Nanobody mutations against the ribonuclease VapC

The surface covered by this nanobody was a largely helical patch of VapC, a bacterial ribonuclease, with short loop segments adjoining the helices. It mixed aromatic and aliphatic side chains with polar and charged ones. All structures and binding effects described here were inferred by computation, and none was observed experimentally.

Target sequence: MTVLDASAVLAWLKAEPGAEQVQAALDRGDAVISAVNLAEVLSRFQDAGHDLRAVAQDLEVSGLRTLAFDREGAVESGVLRDVTRAAGLSLGDRACLALGQALGRPVLTADRAWATLGLPGEVTVIR

Starting nanobody sequence: EVQLVESGGGLVQPGGSLRLSCTASGMTSKITRMGWYRQAPGNQRELAATIILMVLTEYADSVKGRFTISRDKNTVYLQMNSLKPEDTAVYYCHLAVPAEGEDPVEYWGQGTQVTVSS

Modelled complex:
Amino acid sequence: MTVLDASAVLAWLKAEPGAEQVQAALDRGDAVISAVNLAEVLSRFQDAGHDLRAVAQDLEVSGLRTLAFDREGAVESGVLRDVTRAAGLSLGDRACLALGQALGRPVLTADRAWATLGLPGEVTVIR
Amino acid sequence: EVQLVESGGGLVQPGGSLRLSCTASGMTSKITRMGWYRQAPGNQRELAATIILMVLTEYADSVKGRFTISRDKNTVYLQMNSLKPEDTAVYYCHLAVPAEGEDPVEYWGQGTQVTVSS
């Protein structure tokens, strides 16, 4: 499985450089996202009047699997605050990292600030 | 090999309508983004409309409210209403596929001429 943060999914939707890694994960059927990050992605399209439920369905059909944000994810997200504060990671970013740690799987992001993290586990900045 | 085939262009009077279509073939990945660009004589090619997945649409300000992009599987359509002489251009079907490297690989159709004139 490959965990995507919101910025990676947005980069893929916009066909931005580096999105080929996201496309590959979707094509293999092993792309997952935290429900928190799915909400962030959908929220980016609110002001344009899109049917967000239809967008969510399109993402699922494209191979993006959503995983619940549970108690363990919440605890780890809180624990991650100190080590991610300097990079400016949000609660949603930490939920993504927590999911990657819980699964023992790589995380893809388009946010260059994540390159400065010294966390256990694999984080790839696609840009 | 990826191929894009456009159709539906032609000559219309101002205020008229045309519907363009474009079918993509030879794809090995799911197509995420398809669209239409246009190029008037002496100008650079510019975005007219783009559709992401099946429902996320974006339009150039100059065509917003008059053009509607839609998609069915690997075929993209551009419904052009209330056409103006300034819409005269060659319209190119476009898709972009993420690729190894900095920029996506872009595929273009041969273009279909749209002429709006009395």

Residues were numbered sequentially along each chain, without an antibody numbering scheme. Every mutation was in the binder, and each variant was built from and compared with the reference, the best design up to that point. The first reference was the starting nanobody, which the model could not place reliably on the target.

L53P replaced a CDR2 leucine whose contacts were unknown for that reason. It was predicted to be damaging and was dropped. The binding mode remained uncertain, so no contact could explain the result.

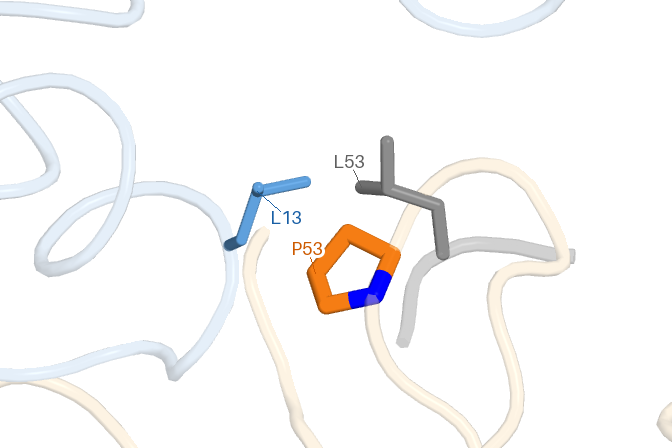
L53P near target L13, with the old binder laid onto the new pose, the old side chain in gray, the new one in orange and the target in blue. Here and below, any dashes link polar atoms that lie close in one sampled model; the description keeps to bonds found in a majority of the models.

P98G changed a CDR3 proline, also without assignable contacts. The calculation disfavored it. The placement was still unresolved, although glycine may have loosened the loop while offering no side chain for packing.

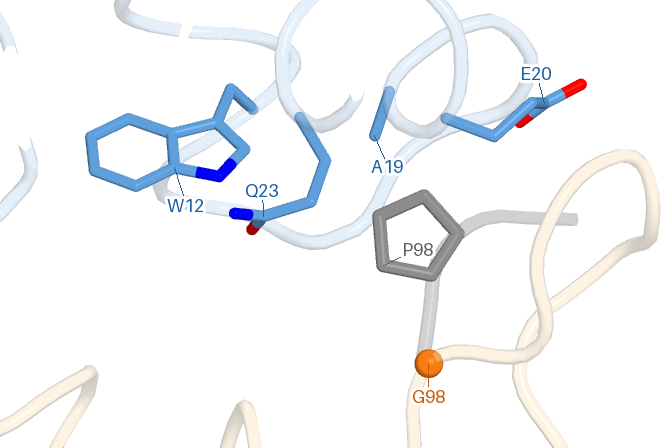
P98G with target W12, A19, E20 and Q23.

V55S exchanged a CDR2 valine whose partners were likewise unknown. This variant was more likely to bind, by the model, and became the reference. A defined pose emerged, in which binder S55 made two hydrogen bonds to target D58, one involving backbone. A small hydroxyl side chain suits a carboxylate neighbor and probably helped anchor the loop.

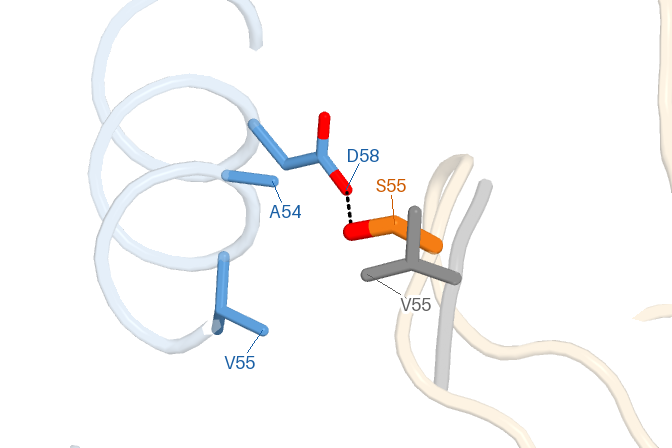
V55S with target A54, V55 and D58.

T32S, L53N, L56M and E100M came together. In CDR1, T32 had touched target W12 and hydrogen-bonded to target Q23. In CDR2, L53 had rested against target W12, L13, D58 and L59, and L56 against target F45, H50 and V55, while E100 in CDR3 only grazed target E20. The combination was computed to be strongly unfavorable, and the defined pose was lost. A polar asparagine in a mostly hydrophobic site was a plausible cause, but the four effects could not be separated.

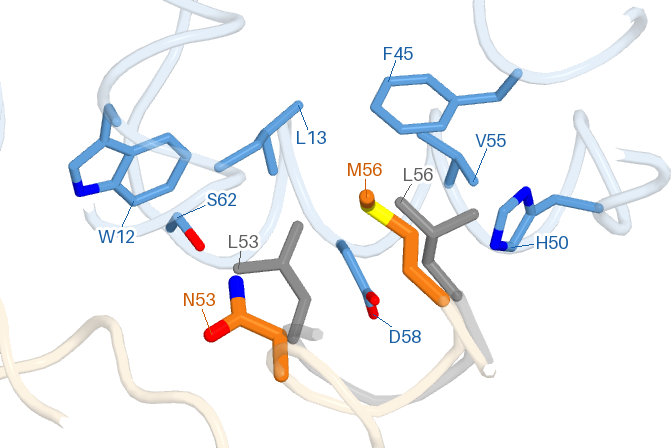
L56M and L53N with target W12, L13, F45, H50, V55, D58 and S62.

I52K altered a CDR2 isoleucine that lay against target L13. The variant was expected to be a much weaker binder. It had no reliable placement, perhaps because a long, charged side chain fitted poorly where a compact hydrophobic one had met the leucine.

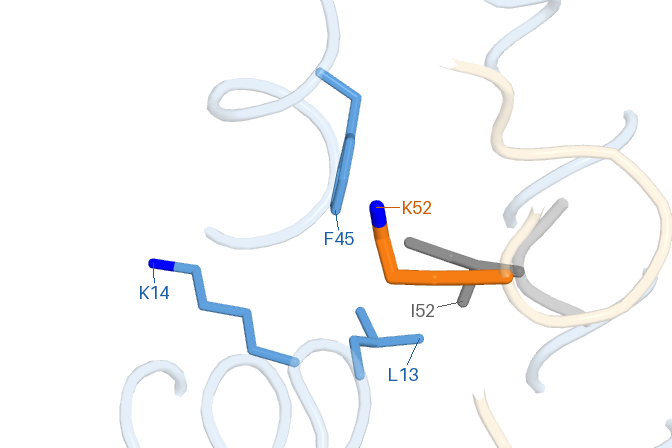
I52K with target L13, K14 and F45.

E102S changed a CDR3 glutamate that just brushed target P17. It was predicted to be tolerated, with no real gain, and was not kept. Serine made the same marginal contact, and binder P104 gained one with target A15. Position 102 seemed too peripheral to matter much.

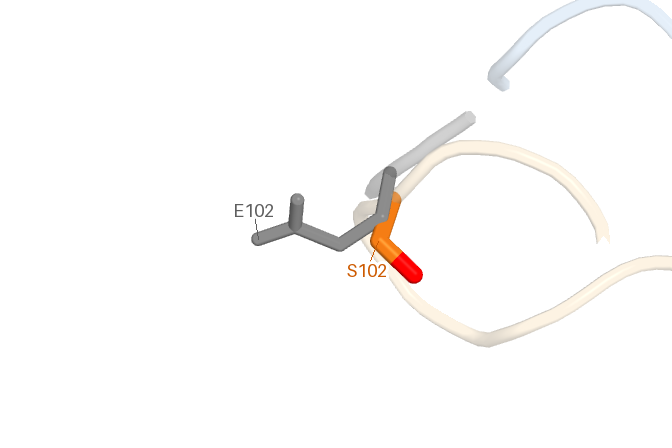
E102S, with no target residue close enough to be drawn.

P98V returned to the CDR3 proline, which in the reference sat against target A19 and E20. The calculation favored it, and it was carried forward. Valine kept both contacts and added target W12, A15 and Q23, so its branched side chain probably filled this spot better than proline or glycine. Elsewhere, binder T32 met target L13, and binder E100 came against target A24 and close to the like charge of target D27. Binder L53 lost its packing with target L59, as did binder M54 with target D58.

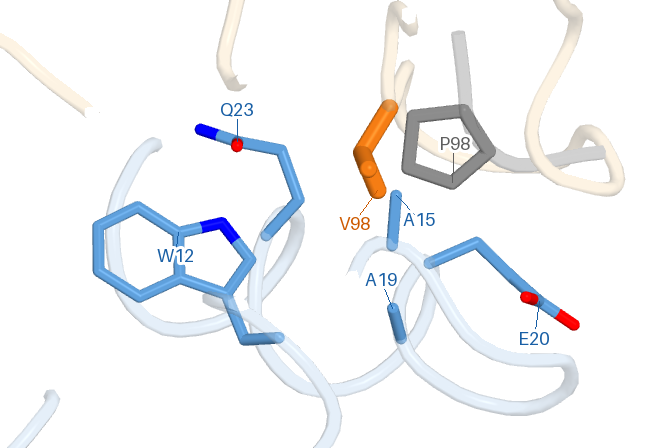
P98V with target W12, A15, A19, E20 and Q23.

T32K, L53Q, S55W and T57E were combined next. Binder T32 had touched target L13, and L53 had contacted target W12, L13 and D58. Binder S55 had made its two hydrogen bonds to target D58, and T57 a backbone hydrogen bond with target H50. The set was predicted to be severely damaging, and the model no longer settled on a pose. Losing the serine hydroxyl or the leucine's hydrophobic surface could have contributed, though no single mutation could be blamed.

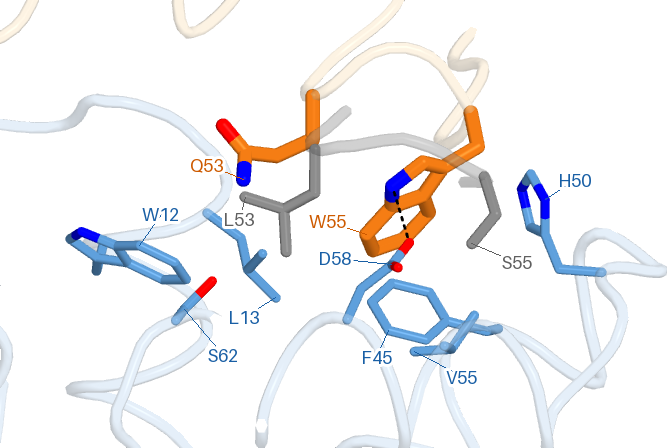
S55W and L53Q with target W12, L13, F45, H50, V55, D58 and S62.

T32Y alone replaced the threonine beside target L13. The variant was far less likely to bind, by the model. Its position on the target became uncertain, suggesting that a rigid aromatic ring was too bulky here.

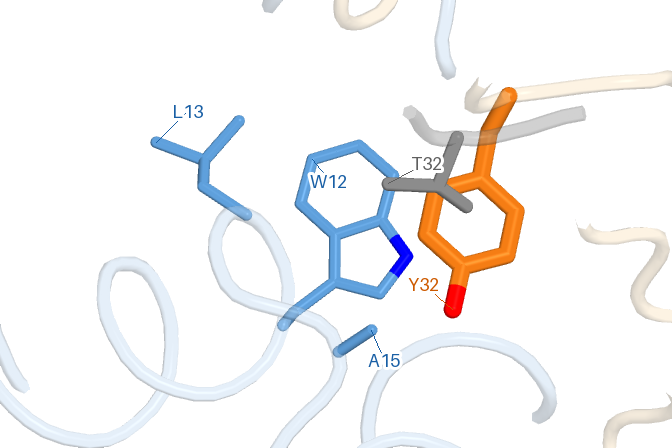
T32Y with target W12, L13 and A15.

E100A changed the CDR3 glutamate that touched target A24 and lay near target D27. It was computed to be highly favorable and gave the new reference. Alanine retained the A24 contact without placing a negative charge beside the aspartate, so relief of repulsion was the likely reason.

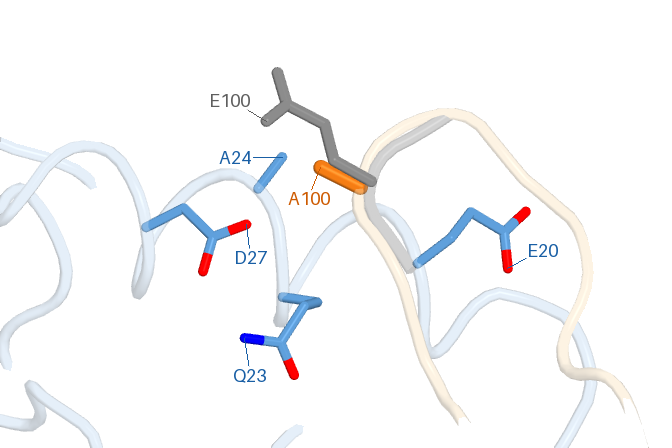
E100A with target E20, Q23, A24 and D27.

T32Q tried another side chain at the CDR1 position touching target L13. The calculation neither favored nor disfavored it, and the reference stood. Glutamine leaned on target W12 and hydrogen-bonded to its backbone. However, binder R33 lost its hydrogen bond to the target L13 backbone and binder V98 lost contact with W12, so gains and losses may have canceled.

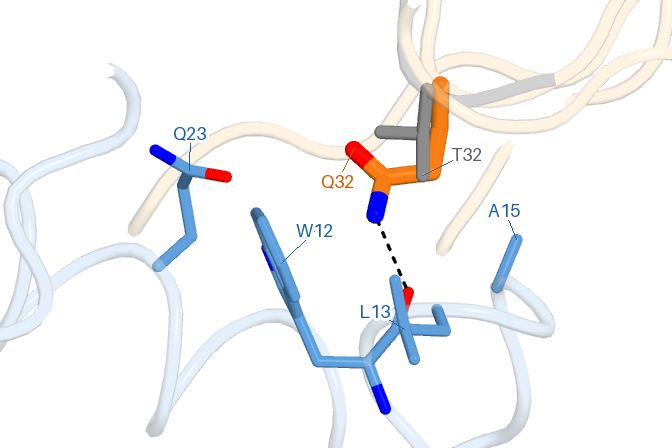
T32Q with target W12, L13, A15 and Q23.

I52W revisited the isoleucine resting on target L13. It was predicted to be highly damaging. Tryptophan contacted target F45 instead, while binder R33 shifted its hydrogen bond from the backbone of target L13 to that of K14 and stopped packing against K14. Together with the lysine result, this suggested that position 52 needed compactness as well as hydrophobicity.

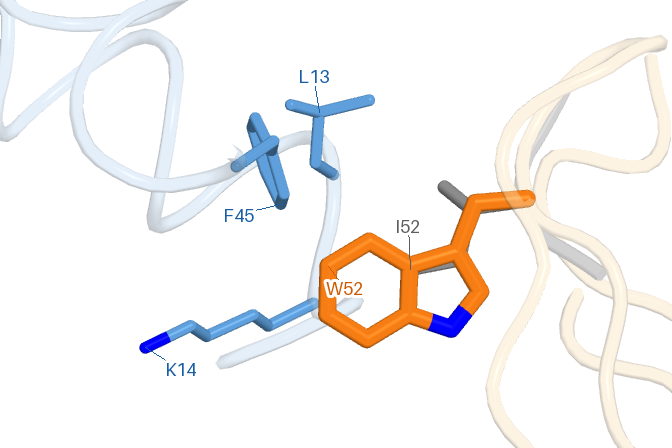
I52W with target L13, K14 and F45.

K30R, T32Q, R33Q and D103P were introduced as a group. In CDR1, K30 had no consistent partner, T32 touched target L13, and R33 hydrogen-bonded to the target L13 backbone while lying against target K14. In CDR3, D103 sat near the like charge of target E20. The group was predicted to be advantageous, and all four mutations entered the reference. Binder R30 still had no regular contact, Q32 again engaged target W12 and its backbone, and Q33 preserved both of the arginine's interactions. Binder P103 only skimmed target E20, and binder V98 lost target W12. Removing like charges near target E20 and K14 may have helped, but only T32Q had been tested alone, with a neutral result.

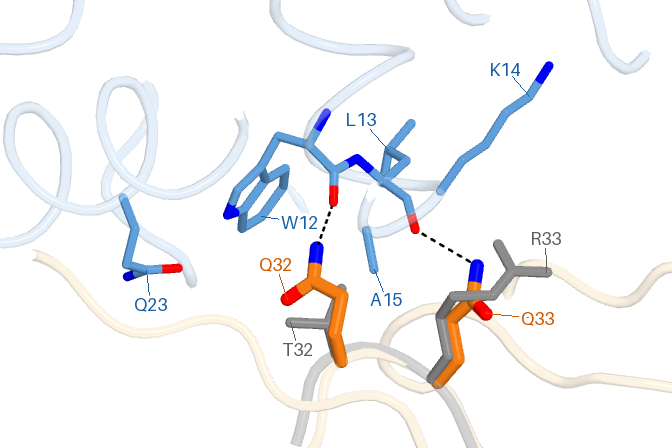
R33Q and T32Q with target W12, L13, K14, A15 and Q23.

Q32K, S55R, L56G and A96V followed. Binder Q32 had engaged target W12, and S55 had touched target A54 while hydrogen-bonding to target D58. Binder L56 had nestled against target L13, F45 and V55, and A96 in CDR3 had lightly touched target A15. This variant was expected to be a far weaker binder. It adopted a different pose, with binder R55 forming a salt bridge to target D47, hydrogen-bonding to the target A48 backbone and touching target H50. The other three new residues made no lasting contacts. The salt bridge apparently could not make up for the combined losses.

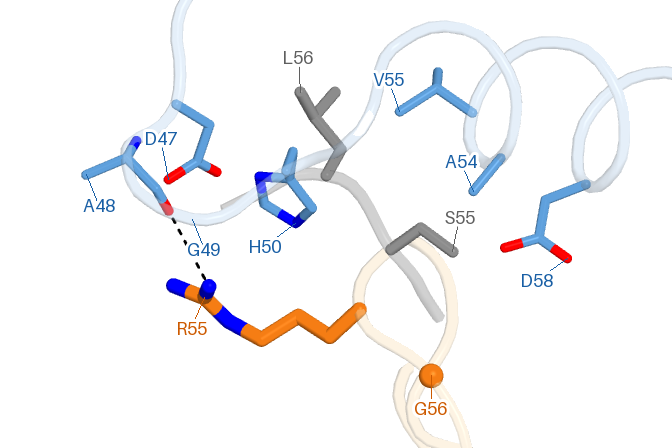
S55R and L56G with target D47, A48, G49, H50, A54, V55 and D58.

A99S changed a CDR3 alanine in faint contact with target E20 and Q23. It was computed to be about neutral and was not adopted. Serine made the same faint contacts, and its hydroxyl appeared to find no partner.

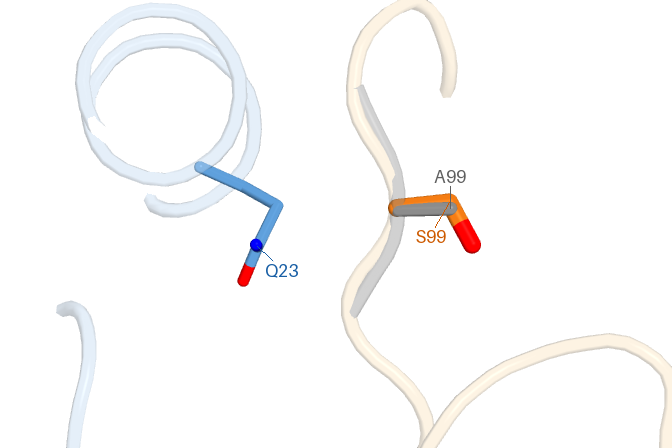
A99S with target Q23.

L53F replaced the leucine lying against target W12, L13 and D58. The calculation disfavored it. Phenylalanine kept those contacts and reached target L59, while binder Q32, I52 and M54 gained packing with target A15, K14 and D58, respectively. Yet binder Q33 lost both its interactions, and M54 lost its backbone hydrogen bond with target D58. The larger ring probably displaced its neighbors, trading hydrogen bonds for less useful packing.

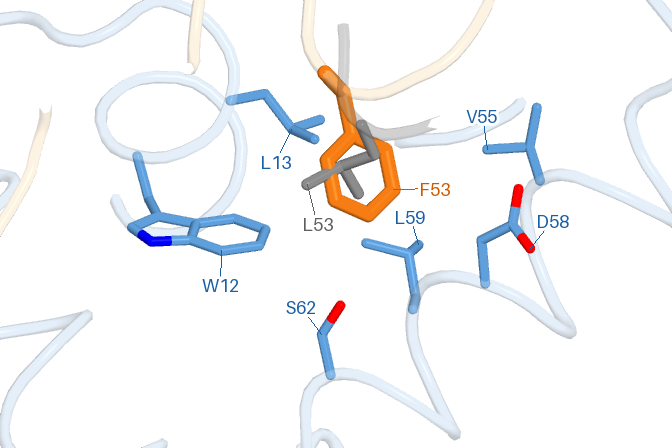
L53F with target W12, L13, V55, D58, L59 and S62.

A100S altered the alanine touching target A24. It was predicted to be tolerated without benefit, so the reference stayed. Serine kept that contact and hydrogen-bonded to target D27, and binder S55 gained contact with target V55. The earlier gain at position 100 therefore seemed to reflect removal of the glutamate more than any need for alanine.

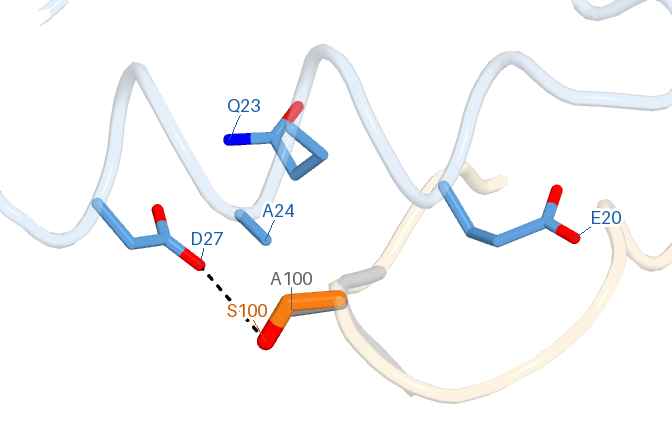
A100S with target E20, Q23, A24 and D27.

The best design overall carried K30R, T32Q, R33Q, V55S, P98V, E100A and D103P. It was expected to be a much stronger binder than the starting nanobody, and its interface was modelled with confidence.

Final sequence: EVQLVESGGGLVQPGGSLRLSCTASGMTSRIQQMGWYRQAPGNQRELAATIILMSLTEYADSVKGRFTISRDKNTVYLQMNSLKPEDTAVYYCHLAVVAAGEPPVEYWGQGTQVTVSS

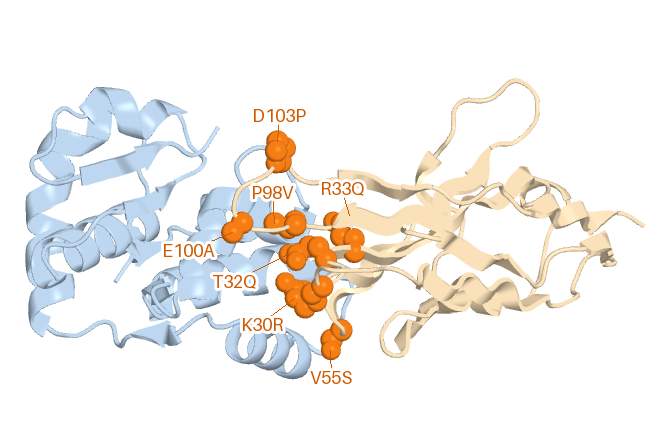
The whole final complex, with the target in pale blue, the binder in pale orange and the side chains that differ from the start as orange spheres.

The predictions favored a binder whose CDR2 laid aliphatic side chains, I52, L53 and L56, across target W12, L13, F45 and V55. Beside these, they favored serine at binder position 55 to hydrogen-bond with target D58, supported by backbone hydrogen bonds between binder M54 and target D58 and between binder T57 and target H50. In CDR1, glutamines at 32 and 33 suited the target backbone at W12 and L13, although neither was shown to help alone. In CDR3, the predictions favored valine at 98 against target A15, A19 and Q23, and a small uncharged residue at 100 against target A24, while binder P104 added contact with target A15. They argued against aromatic bulk at binder positions 32, 52 and 53, lysine at 52, proline at 53, glycine at 98, and a negative charge facing target D27.